# Mutating a minibinder against a bacterial DsrE family protein

The starting design is a 66-residue minibinder whose three helices lie across helices and a neighbouring strand of its target, a bacterial DsrE family protein.

Target sequence: MNTETRDLVVVVTHGIDHELSSVGLVIALGGMTSGLKVSIFLTSSGVDLVRRGAADTTHVKPLEPLADMLRDFVARGGTLWACTPCVKSRGYTQENLMEGVVIAGSSVMHELIKRGAATLSF

Starting design: SEEAEEILVEGDAALYSWLGFSEEEAEEAGREDAKVWLKYFKGMTPEEARRMKRLILEEVRRRLAQ

Every structure and binding outcome here comes from computation, with nothing measured.

In the binder's first helix, Leu15 and Trp18 rest on target Leu120. The second helix lays Val36 and Trp37 against a nonpolar patch around target Val26, while Tyr40 and the adjoining loop residue Phe41 cover target Pro65 and Met69. The third helix forms salt bridges with target Glu19 and Lys61 and hydrogen bonds with the target's terminal strand.

Each candidate is compared with the parent sequence, the best design so far. Residues belong to the binder unless marked as the target's.

## Leucine 15 to alanine, lysine 42 to aspartate

Predicted affinity is much lower, and the candidate has no reliable pose. Leu15 spans target Ile27 and Leu120, a nonpolar gap that alanine is probably too small to fill. Loop residue Lys42 only grazes target Lys61, but its charge reversal may also contribute.

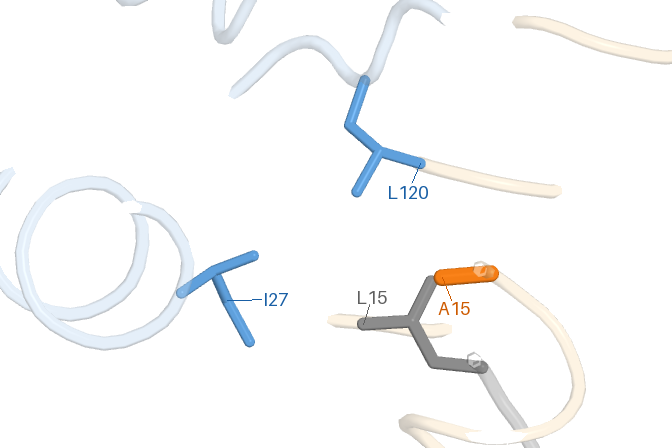
Leucine 15 to alanine, with the old side chain gray, the new one orange, and target Ile27 and Leu120 blue. Only one of the repeated predictions is pictured each time, with dashes for its possible hydrogen bonds; the text goes by what most predictions agree on, which may be fewer bonds.

## Tyrosine 40 to lysine, isoleucine 56 to tyrosine

This pair also gives far lower predicted affinity and an uncertain placement. Tyr40 covers target Pro65, Asp68 and Met69 and hydrogen bonds to target Asp72; lysine offers charge but no broad ring. In the third helix, tyrosine may be too bulky where Ile56 meets target Ile27.

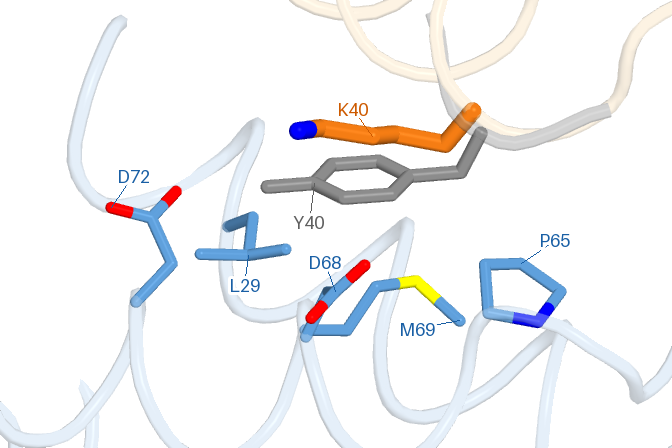
Tyrosine 40 to lysine, overlaid on the parent's pose near target Pro65, Met69 and Asp72.

## Tryptophan 37 to phenylalanine, arginine 63 to lysine

Predicted affinity is higher, and both mutations enter the parent sequence. The smaller ring at 37 keeps target Val26 but leaves target Val23. In the third helix, Lys63 retains arginine's hydrogen bond to the backbone of target Thr119 and trades one with target Ser121 for one with that threonine's side chain. Tyr16 and the Ala29 backbone gain hydrogen bonds to target Ser34, suggesting that the binder settles differently. Neither mutation can take sole credit.

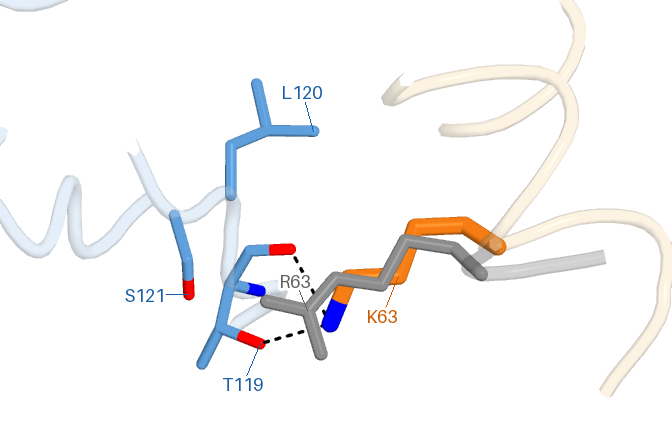
Arginine 63 to lysine beside target Thr119, Leu120 and Ser121.

## Leucine 19 to phenylalanine, lysine 39 to glutamine

The candidate has much lower predicted affinity. Position 19, in the first helix, shifts from target Leu36 to target Ala118. In the second helix, neutral glutamine loses the salt bridge from Lys39 to target Asp72, though it also removes a positive charge near target Arg76. Tyr40 and Phe41 lose some packing too, so the disturbance seems to spread.

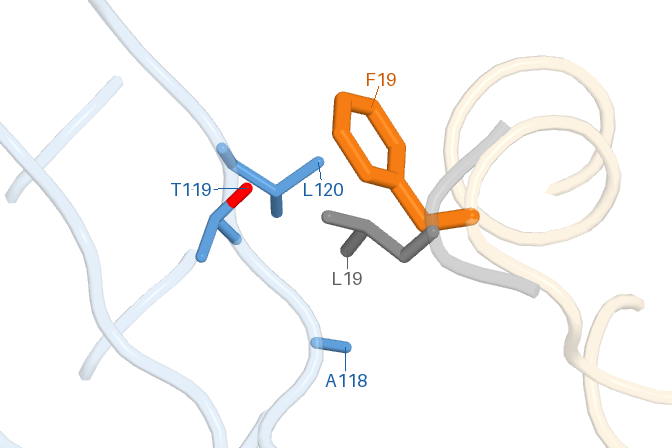
Leucine 19 to phenylalanine near target Ala118 and Leu120, with the parent overlaid on the new pose.

## Phenylalanine 37 to leucine, glutamate 59 to aspartate

Predicted affinity falls sharply, and no dependable complex emerges. Glu59, in the third helix, lies along target Leu120, Ser121 and Phe122 and hydrogen bonds to the serine's backbone. Aspartate keeps the charge but, one carbon shorter, may not reach. Leucine also removes the aromatic face resting on target Val26.

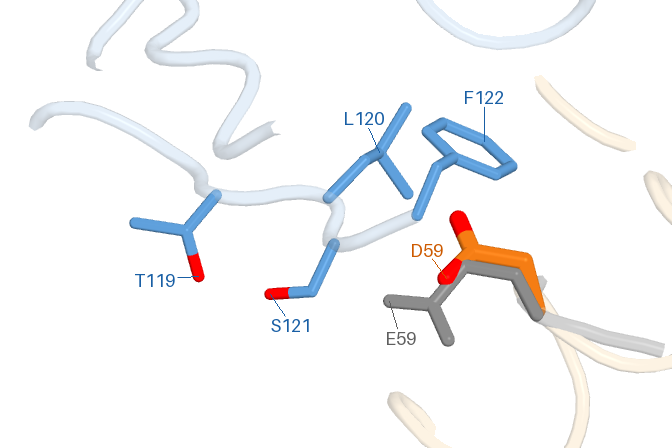
Glutamate 59 to aspartate, overlaid on the parent's pose beside target Leu120, Ser121 and Phe122.

## Phenylalanine 37 to tryptophan, tyrosine 40 to isoleucine

The result is far lower predicted affinity, without a trustworthy pose. The starting design accommodates Trp37, so suspicion falls on Ile40. It lacks both the hydroxyl that bonds to target Asp72 and the ring that spreads over target Leu29, Pro65 and Met69.

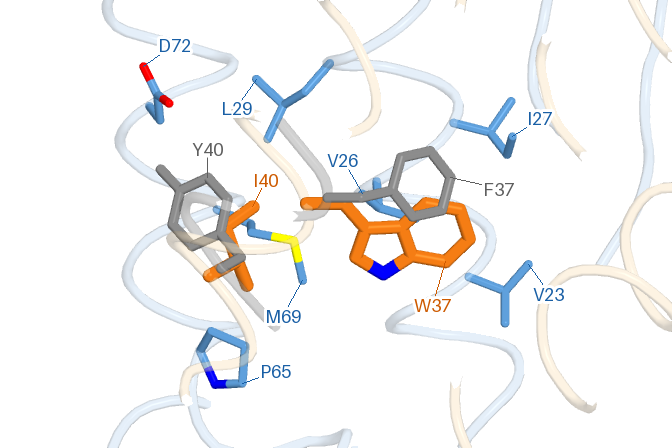
Tyrosine 40 to isoleucine and phenylalanine 37 to tryptophan, overlaid on the parent's pose near target Val26, Met69 and Asp72.

## Aspartate 33 to glutamate, phenylalanine 37 to tryptophan

Predicted affinity is about the same, so the parent sequence stays. In the second helix, the longer Glu33 reaches target Ile27 instead of target Gly30, and Trp37 regains target Val23. The hydrogen bonds from Tyr16 and Ala29 to target Ser34 disappear, perhaps offsetting the added packing.

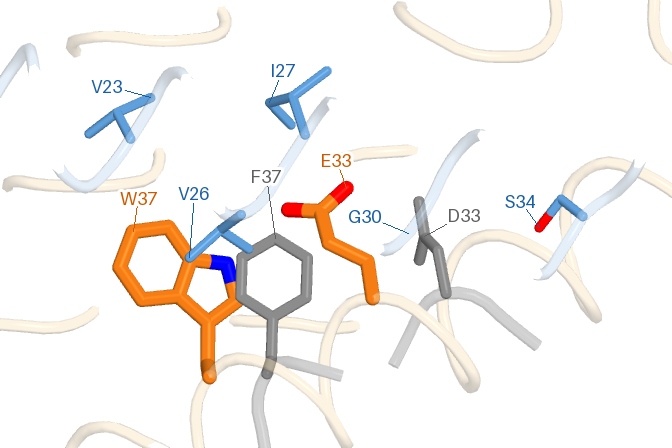
Aspartate 33 to glutamate and phenylalanine 37 to tryptophan against target Val23, Val26, Ile27 and Gly30.

## Tryptophan 18 to phenylalanine, phenylalanine 37 to tryptophan

Exchanging these rings lowers predicted affinity. Trp18 covers target Ala118 and Leu120, whereas Phe18 only brushes the leucine. Position 37 meets target Val26 with either ring, so reduced contact at 18 is the likelier cause, though it is not isolated.

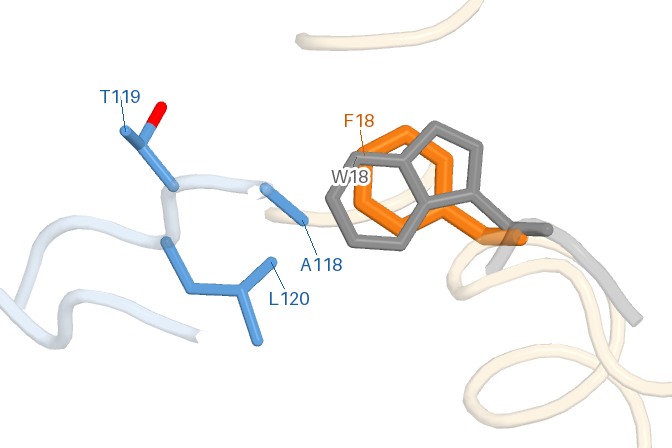
Tryptophan 18 to phenylalanine beside target Ala118, Thr119 and Leu120.

## Lysine 42 to proline

Predicted affinity is lower. Neither residue makes lasting contact with the target, so direct contacts do not explain this. Proline restricts the backbone and may reshape the loop: nearby, Lys39 loses its salt bridge to target Asp72, and Met44 leaves target Pro62.

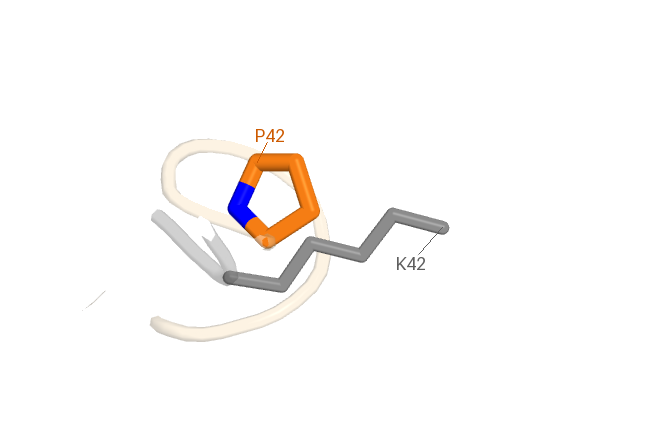
Lysine 42 to proline, with no target residue near enough to show.

## Tryptophan 18 to tyrosine, valine 36 to leucine

Together these give higher predicted affinity, and both are carried forward. Tyr18 keeps a ring on target Leu120 and adds a hydrogen bond to the backbone of target Thr119, suiting a strand that offers both nonpolar and polar partners. Leu36 retains target Leu29 but gives up valine's contacts with target Val26 and Gly30. Either mutation could contribute.

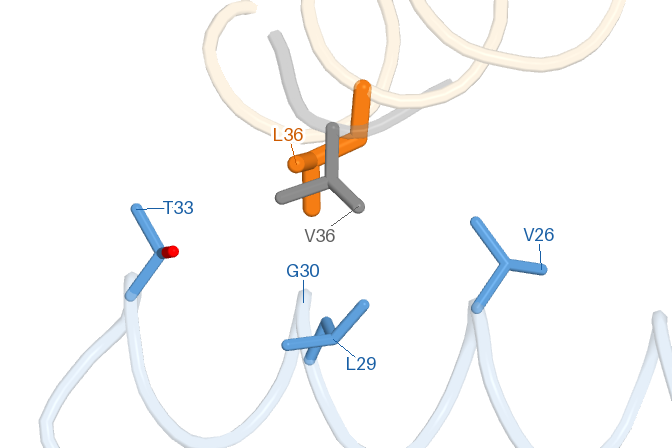
Valine 36 to leucine among target Val26, Leu29, Gly30 and Thr33.

## Leucine 19 to threonine

Here predicted affinity is lower. The backbone of Leu19 hydrogen bonds to target Arg6, whereas Thr19 instead rests on target Ala118. Threonine is more polar and less suited to helices, and may shift the binder, since Met52 and Ile56 both lose target Val23.

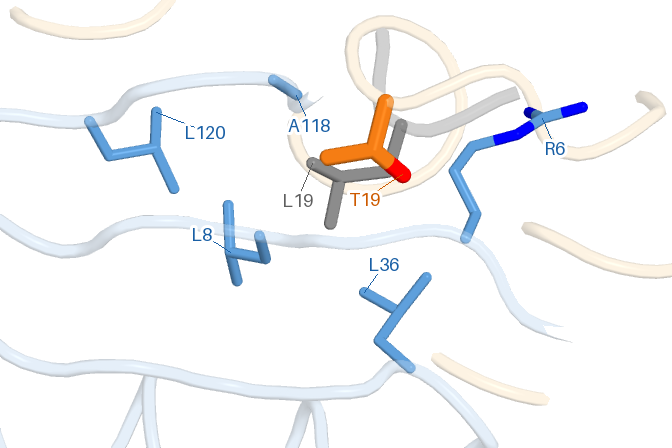
Leucine 19 to threonine near target Arg6, Ala118 and Leu120.

## Tyrosine 18 to glutamine

Glutamine gives lower predicted affinity. Although capable of hydrogen bonding, it keeps neither tyrosine's bond to target Thr119 nor its contact with target Leu120. A flexible polar chain appears to be a poor substitute for the ring.

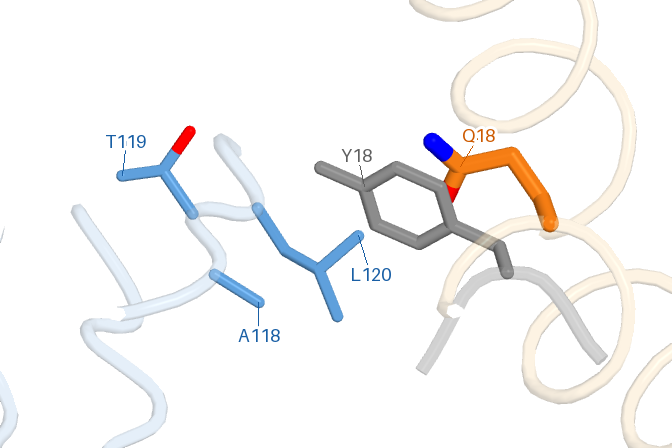
Tyrosine 18 to glutamine beside target Ala118, Thr119 and Leu120.

## Tyrosine 18 to tryptophan

With the original ring restored, predicted affinity is lower. Trp18 covers target Ala118 and Leu120 but lacks tyrosine's hydrogen bond to target Thr119. Because Leu36 remains, this candidate isolates a preference for tyrosine, plausibly for its size or its hydroxyl.

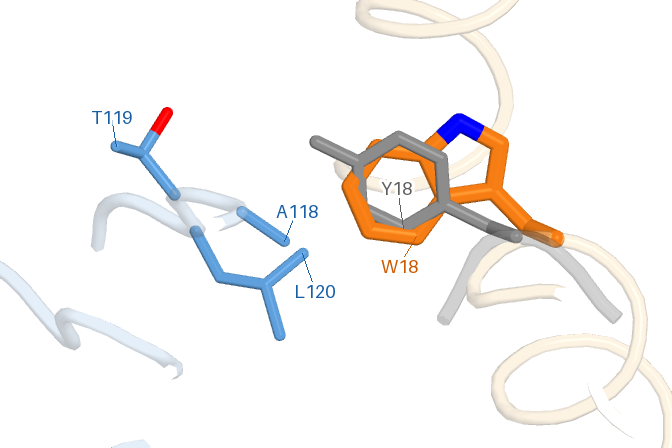
Tyrosine 18 to tryptophan beside target Ala118, Thr119 and Leu120.

## Glycine 43 to tryptophan, glutamate 59 to tyrosine

Predicted affinity is far lower, and the binder cannot be placed with confidence. Gly43 hardly contacts target Lys61, but its flexibility may matter to the loop. Tyrosine at 59 replaces the carboxylate bonded to the backbone of target Ser121 with a bulky ring. Either change could be responsible.

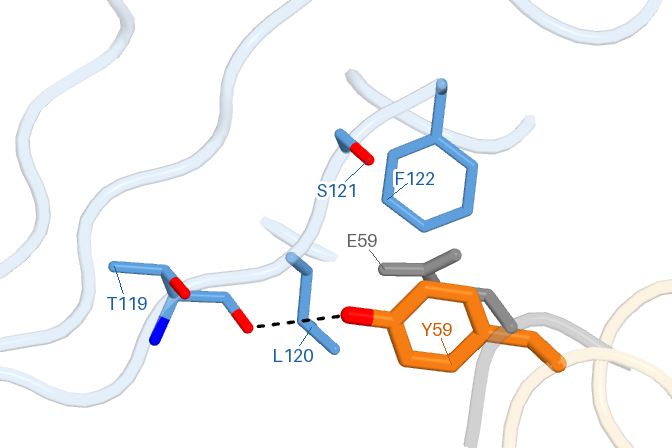
Glutamate 59 to tyrosine near target Leu120, Ser121 and Phe122.

## Aspartate 33 to threonine

This mutation raises predicted affinity and joins the parent sequence. Asp33 only skims target Gly30, while Thr33 lightly meets target Val26, Ile27 and Gly30. Removing a charge beside this nonpolar patch probably makes it easier to bury. Tyr16 and Lys63 gain hydrogen bonds to the backbones of target Gly31 and Thr119, respectively. Tyr18 loses its own bond to that threonine, so this bond appears dispensable.

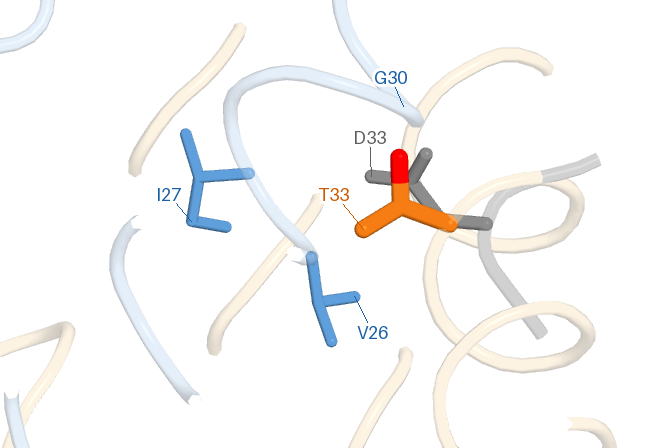
Aspartate 33 to threonine facing target Val26, Ile27 and Gly30.

## Phenylalanine 41 to valine, glutamate 59 to arginine

Much lower predicted affinity follows. Phe41 spans target Ser22, Val26, Pro62 and Pro65, whereas the smaller valine reaches only target Pro62 and Leu63. Arg59 keeps a hydrogen bond to the backbone of target Ser121, but both it and Tyr18 lose target Leu120. Poorer packing at either site could explain the drop.

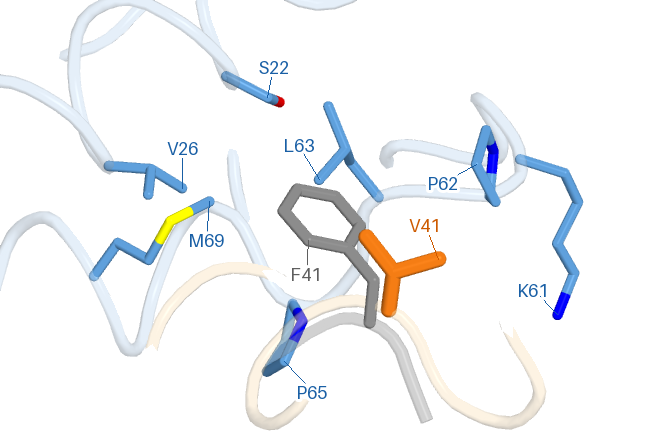
Phenylalanine 41 to valine among target Ser22, Val26, Pro62, Leu63 and Pro65.

## The final design and what the target wants

The best design has far higher predicted affinity than the start. It carries tryptophan 18 to tyrosine, aspartate 33 to threonine, valine 36 to leucine, tryptophan 37 to phenylalanine and arginine 63 to lysine.

Final design: SEEAEEILVEGDAALYSYLGFSEEEAEEAGRETAKLFLKYFKGMTPEEARRMKRLILEEVRRKLAQ

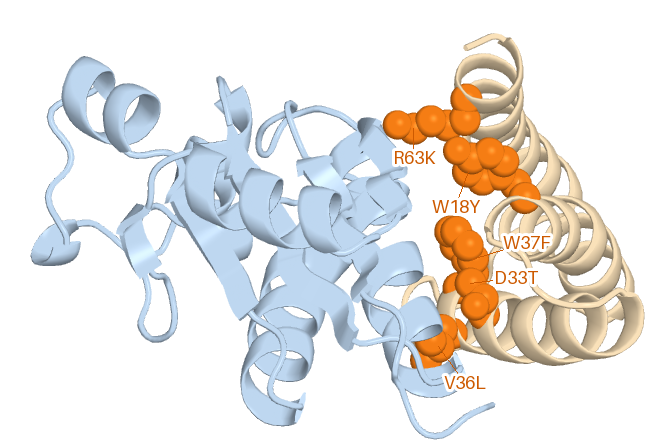
The final complex, with the target pale blue, the binder pale orange and the mutated side chains as orange spheres.

Along the target's terminal strand, the predictions favor nonpolar cover for target Leu120, supplied by Leu15, Tyr18 and Leu19, with Glu59 and Lys63 hydrogen bonding to the strand's backbone. Over the target's helices, they favor uncharged threonine at 33, nonpolar side chains at 36 and 37, and the rings of Tyr40 and Phe41. Salt bridges from Glu48 to target Lys61 and from Arg51 to target Glu19 are present, but their worth is untested.

Single mutations argue against glutamine or tryptophan at 18, threonine at 19 and proline at 42. The predictions also disfavor shrinking Leu15, removing the rings at 40 or 41, and replacing Glu59, although that evidence comes only from paired mutations.